# Side-chain changes in a minibinder against a DUF4286 family protein

The starting design is a 67-residue minibinder that lays its first helix, the following loop and its C-terminal tail against a DUF4286 family protein from an Actinomycetes bacterium.

Target sequence: MAATAMLIVQVDIDPEREDEFNRWYDDEHVPEKQATKGFYSARRFKHFTVPHRYLAIYEVENGDLVTNPEYMTQAQSEWSTSIMQAWRDWDRNVWVELSAS

Starting design: MIDFDKLTQDEAYVALIYVLEELGEDKSQFTYSEENTEIMARIVREAAEKSPHIRELLEKKPIYPNV

In silico complex, binder last:
Amino acid sequence: MAATAMLIVQVDIDPEREDEFNRWYDDEHVPEKQATKGFYSARRFKHFTVPHRYLAIYEVENGDLVTNPEYMTQAQSEWSTSIMQAWRDWDRNVWVELSAS
Amino acid sequence: MIDFDKLTQDEAYVALIYVLEELGEDKSQFTYSEENTEIMARIVREAAEKSPHIRELLEKKPIYPNV
């Protein structure tokens, strides 16, 4: 019903593929996430000072939604697989809201 | 190709799920947990060492998570 967690992803992308990475994120990846049950918002940011560094924040129903086996091993498109090979550094974290306790 | 000593929590979990699925084992045996990362990586490594099939599987499938 309401979001109780956040999925936060940071990526440093290979500069040579940065334009393609942003198109992929905006045209395929974010829409795919927004169409997934339990994803309530998606916002993307570019790092204020570090070049080629991006942040995606998703409000999600709960942490299990984005850490279960089915989600974690969900088949990736060829485009997604190719883009992920260009990630120089990345971090995926799941945060849980404290207000419900 | 895979450096089992350097797997992240997510990578170890995904790789373990692939191994468990291939062996027909219960995927719920291990929870998603930072504390279990080293154990999961060791299990994946041992399975790949014992089975060329498992090693090939892990080289073909991306072990990074759905982000």

In the binder's first helix, Asp10, Tyr13 and Val14 surround target Met72, while Ile17 and Tyr18 rest on target Thr73. Loop residues Lys27 and Tyr32 meet target Glu70 and Thr67, respectively. The tail, Tyr64 to Val67, reaches target Lys33, Met84, Trp87 and Trp90. All structures and binding effects here come from computation, not experiment.

## D10N

In the D10N mutant, predicted binding is weaker than in the starting design, which remains the current lead. Binder Asp10 forms a salt bridge with target Arg92. Neutral Asn10 hydrogen-bonds to that residue's backbone instead and leaves Met72, so the lost charge pairing may contribute.

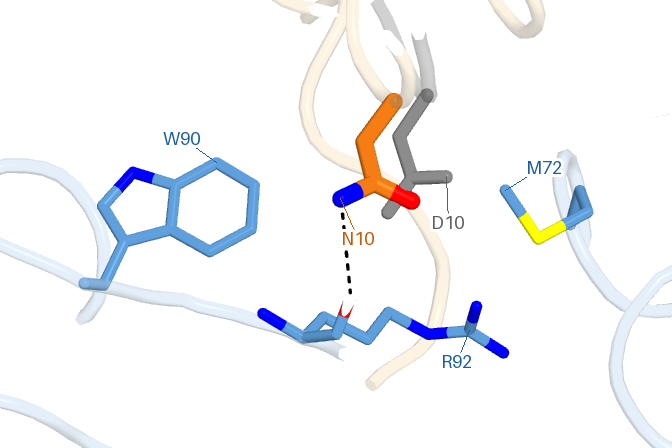
D10N beside target Met72, Trp90 and Arg92, with the old side chain gray, the new one orange and target residues blue. Throughout, dashed lines are the polar contacts of just the one model drawn; some don't hold up in repeat predictions, and the text doesn't count them.

## D10E

If we introduce D10E, we expect looser binding. Glutamate keeps the charge but is longer, and the complex cannot be modelled reliably. Together with D10N, this suggests that both charge and reach matter beside target Arg92.

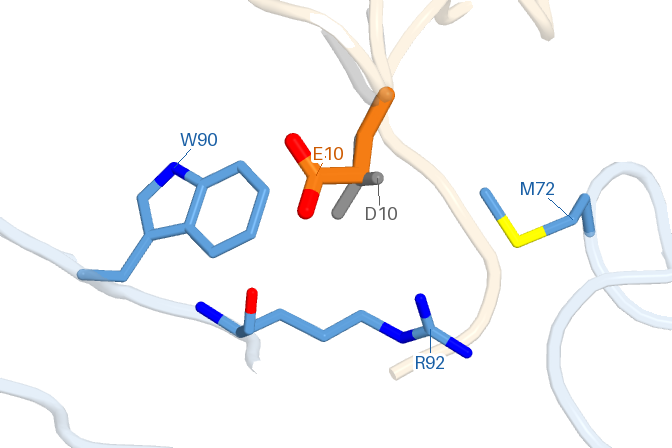
D10E beside target Met72, Trp90 and Arg92.

## I17R

For I17R, the predicted effect on binding is unfavorable. Binder Ile17 lies against target Pro69 and Thr73, a small patch that plausibly suits a compact hydrophobe better than a long cation. The mutant's placement is uncertain.

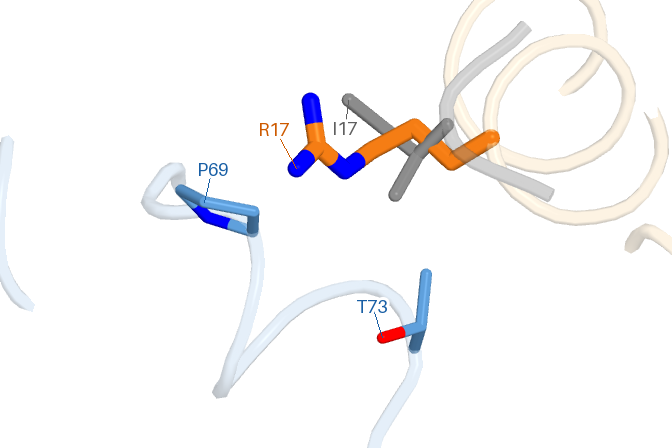
I17R with target Pro69 and Thr73.

## Y18F

The Y18F mutant is predicted to bind about as strongly as the current lead. Either ring touches target Thr73, so the hydroxyl appears dispensable. The lead keeps Tyr18.

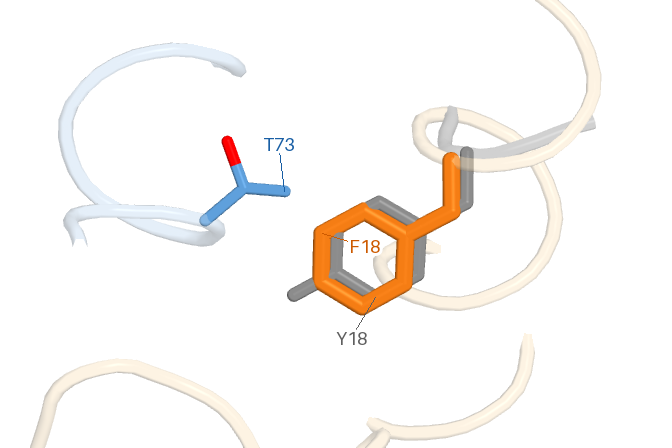
Y18F next to target Thr73.

## P65Q

With P65Q, we expect binding to loosen. Binder Pro65 sits against target Met72 and Trp90. Glutamine may give up both that nonpolar fit and proline's stiffening of the tail, though no dependable structure emerges to check this.

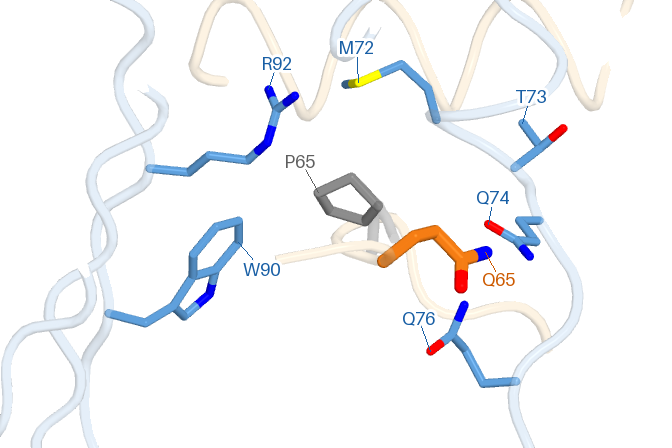
P65Q near target Met72, Trp90 and Arg92.

## Y13R/P65K

The computed effect of Y13R/P65K is strongly unfavorable. Both original residues contact target Met72, and placing positive charges around that nonpolar side chain is a plausible cost. The binding mode is unresolved, and the changes cannot be separated.

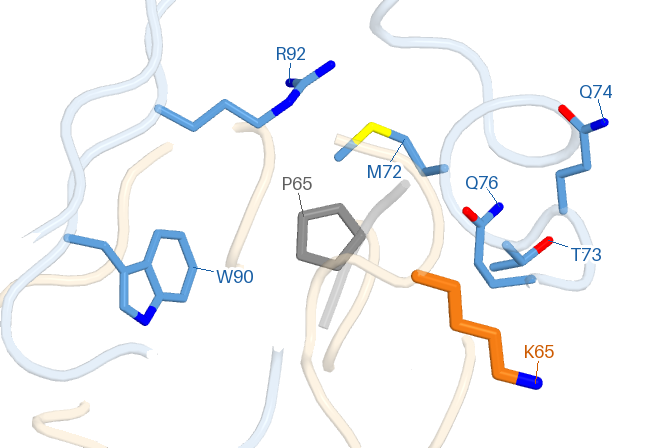
P65K near target Met72, Trp90 and Arg92.

## V67F

In the V67F mutant, predicted binding is stronger than in the current lead. Binder Val67 touches target Val9, Trp87 and Arg92; Phe67 also reaches Met84 and Trp90, apparently filling this largely hydrophobic pocket better. Binder Glu11 now meets Trp90, and Asn66 trades a hydrogen bond to target Gln76 for one from its backbone to Arg92. This mutant becomes the current lead.

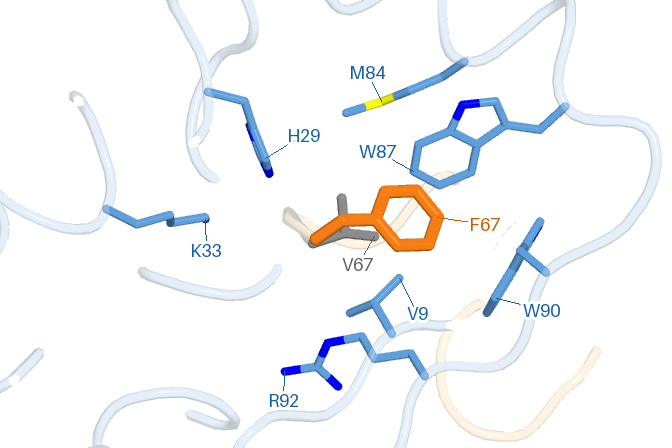
V67F among target Val9, Met84, Trp87, Trp90 and Arg92.

## Y32Q/F67L

Introducing Y32Q/F67L is expected to loosen binding greatly. Binder Tyr32 covers target Thr67 and Met72 and hydrogen-bonds to Arg92, while Phe67 occupies the pocket. Both rings are removed, and without a trustworthy model of the complex, either could be responsible.

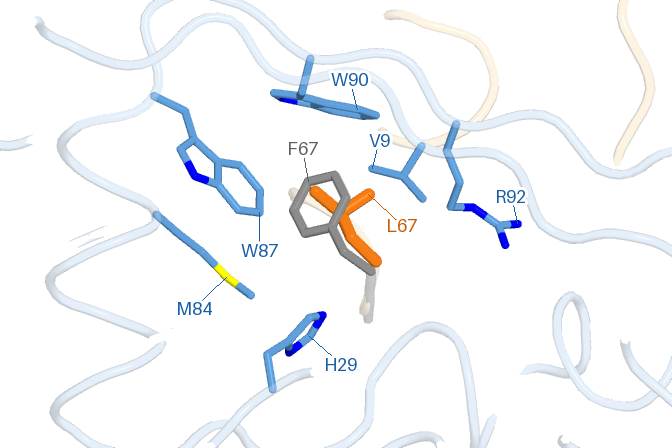
F67L among target Val9, Met84, Trp87 and Trp90.

## N66D

For N66D, the prediction is unfavorable. Binder Asn66 hydrogen-bonds to target Lys33 and the backbone of Tyr71. Asp66 gains a salt bridge with Lys33 but loses the Tyr71 bond, its Met72 contacts and its backbone bond to Arg92. Aspartate lacks the amide's hydrogen-bond donor, and the new charge apparently does not compensate.

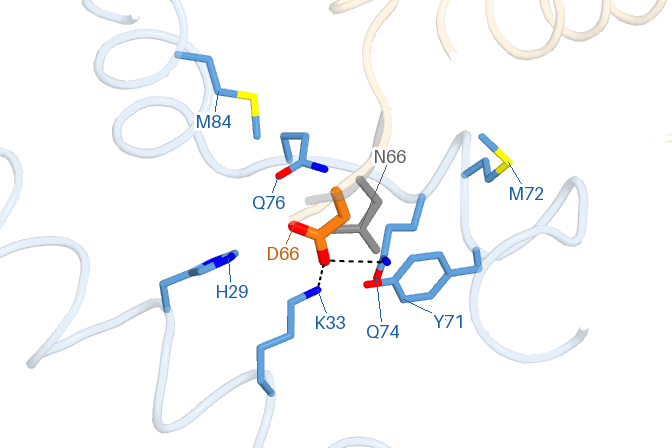
N66D with target Lys33, Tyr71, Met72 and Gln74.

## Y32Q

With Y32Q alone, modelled binding is weaker than in the current lead. Gln32 only grazes target Thr67 and Met72 and loses the bond to Arg92, suggesting that the broad ring is useful here. The larger drop with Y32Q/F67L implies that leucine at binder position 67 adds its own cost.

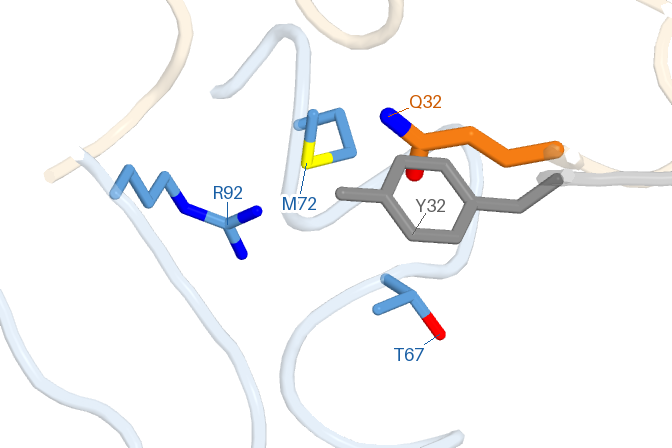
Y32Q with target Thr67, Met72 and Arg92.

## F4Y/Y18R

If we introduce F4Y/Y18R, we expect tighter binding. Binder position 4 has no lasting target contact before or after, and Arg18 gives up the contact with target Thr73, as does Val14. Binder Pro62 newly touches target Gln85. These shifts do not explain the gain, and neither change can be credited alone. Both enter the current lead.

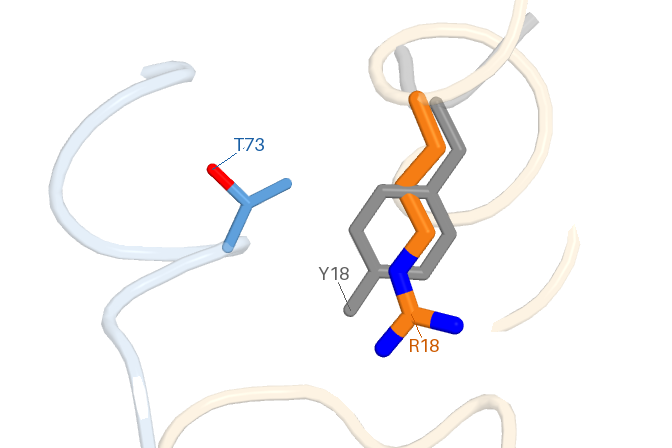
Y18R near target Thr73.

## V14D/Y32T

The predicted effect of V14D/Y32T is severely unfavorable. Binder Val14 and Tyr32 both shield target Met72. A carboxylate at one position and a short side chain at the other probably disrupt that cover, but the mutant's docking is uncertain and their separate costs are unknown.

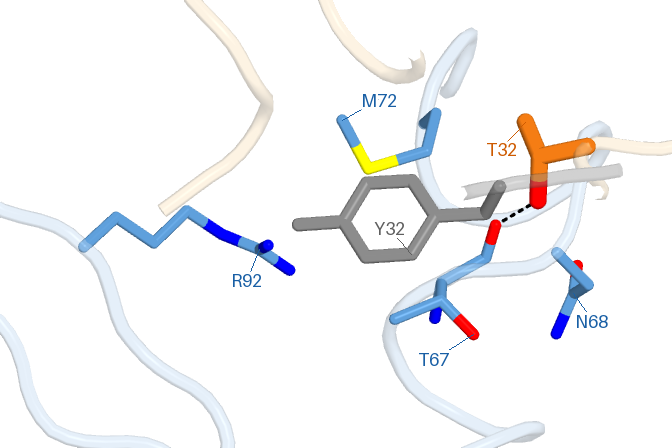
Y32T near target Thr67, Met72 and Arg92.

## F67M

The F67M mutant is predicted to bind more weakly than the current lead. Met67 keeps target Trp87, Trp90 and Arg92 and touches Val9, but loses Met84. A flexible chain may fit between the tryptophans less well than a flat ring.

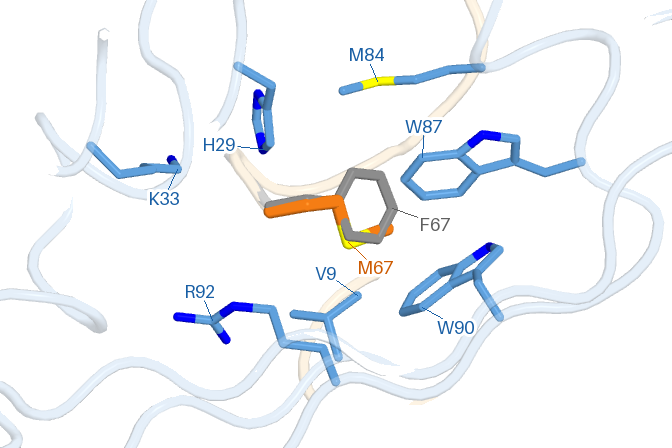
F67M among target Val9, Met84, Trp87 and Trp90.

## F67V

Restoring valine with F67V is expected to loosen binding. Val67 touches target Met84, Trp87 and Trp90 but misses Arg92. Binder Asp10, Glu11 and Pro62 also lose packing contacts, which suggests that the larger ring helps seat the rest of the binder.

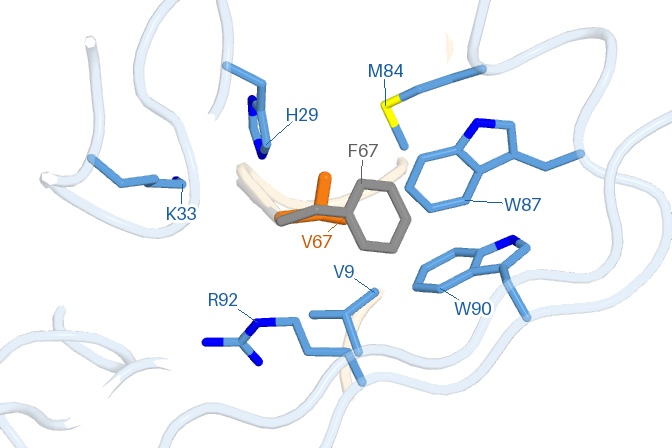
F67V among target Met84, Trp87, Trp90 and Arg92.

## P62G

For P62G, the computed effect is favorable. Binder Pro62 touches target Gln85, whereas Gly62 makes no persistent contact. Nearby, binder Tyr64 moves from Gln85 to target Trp90, so added flexibility may let the tail settle against that aromatic surface. Gly62 joins the current lead.

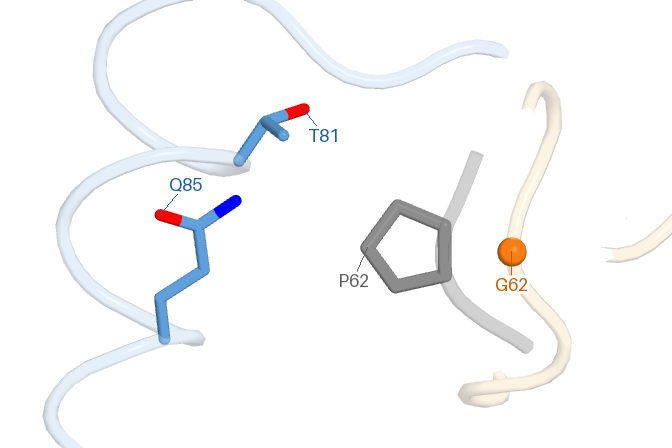
P62G near target Thr81 and Gln85.

## N66D with Gly62 present

In this N66D mutant, predicted binding is far weaker than in the current lead. Asp66 pairs with target Lys33, hydrogen-bonds to Gln74 and this time retains its backbone bonds to Met72 and Arg92. It again loses the bond to Tyr71's backbone and the packing on Met72, pointing to a need for the amide, though the contacts do not explain the larger drop.

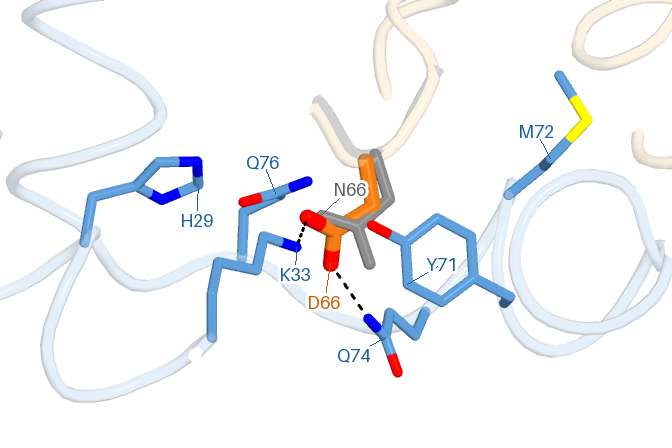
N66D with target Lys33, Tyr71, Met72 and Gln74.

## A41K

With A41K, we expect binding to hold roughly steady. Position 41 lies in the binder's second helix, where neither residue engages the target. The lead keeps Ala41.

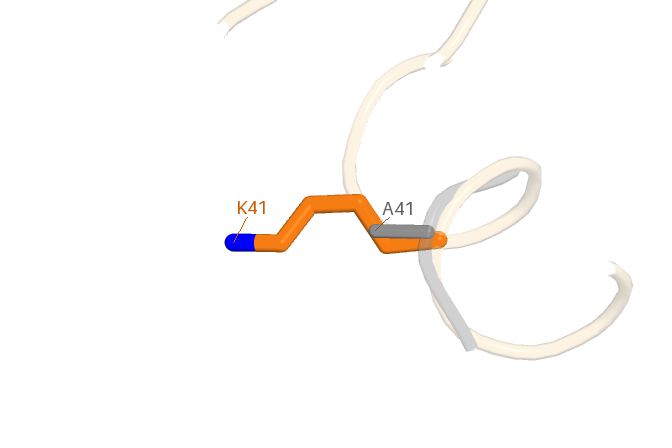
A41K, with no target residue close enough to draw.

## N66S/F67T

The prediction for N66S/F67T is strongly unfavorable. Binder Ser66 hydrogen-bonds to target Lys33 and Gln74 but loses the bond to Tyr71's backbone. Thr67 gains a hydrogen bond to target His29 while leaving Met84, Trp90 and Arg92. Both side chains look too short for their sites, though their individual shares are unknown.

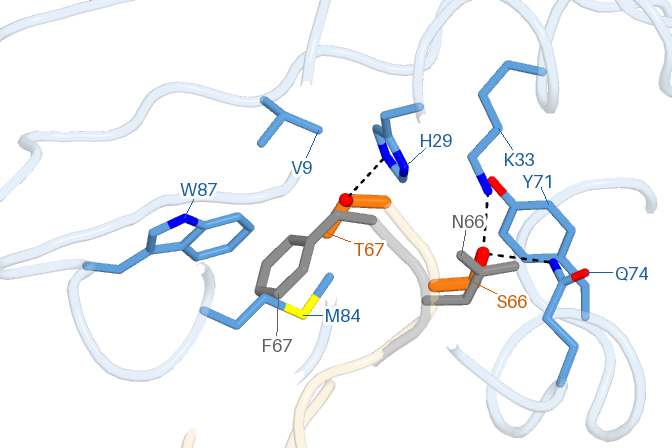
N66S/F67T with target His29, Lys33, Tyr71, Met84 and Trp87.

## The final design

The best design carries F4Y/Y18R/P62G/V67F. It has a confidently modelled interface and is predicted to bind far better than the start.

Final sequence: MIDYDKLTQDEAYVALIRVLEELGEDKSQFTYSEENTEIMARIVREAAEKSPHIRELLEKKGIYPNF

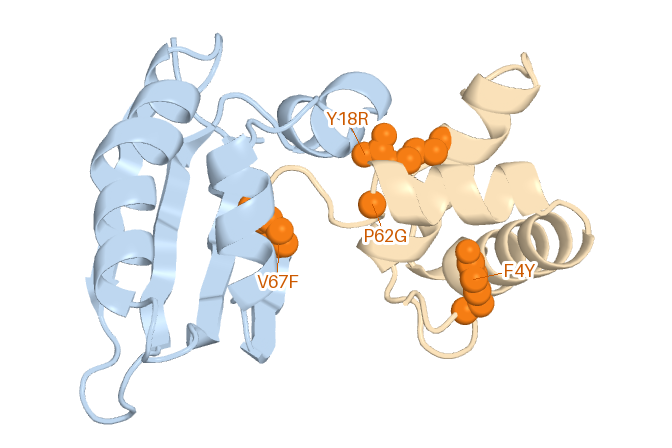
The final complex, with the target pale blue, the binder pale orange and side chains that differ from the start as orange spheres.

## What this target wants from a binder

The predictions favor an aromatic ring at binder position 67, in the pocket formed by target Val9, Met84, Trp87, Trp90 and Arg92. Beside it, they favor asparagine at 66, bonding to target Lys33 and the Tyr71 backbone. Proline suits 65, while glycine suits 62, perhaps by letting Tyr64 reach target Trp90.

Around target Met72, they favor nonpolar cover from binder Pro65 and Tyr32, and probably from Tyr13 and Val14, which were changed only in pairs. Binder Ile17 suits target Pro69 and Thr73, and Asp10 supplies a short acidic partner for target Arg92. Binder positions 18 and 41 appear more tolerant.

The predictions argue against smaller or nonaromatic residues at 67, aspartate at 66 despite its salt bridge, asparagine or glutamate at 10, and polar or charged replacements for the side chains covering target Pro69 and Met72.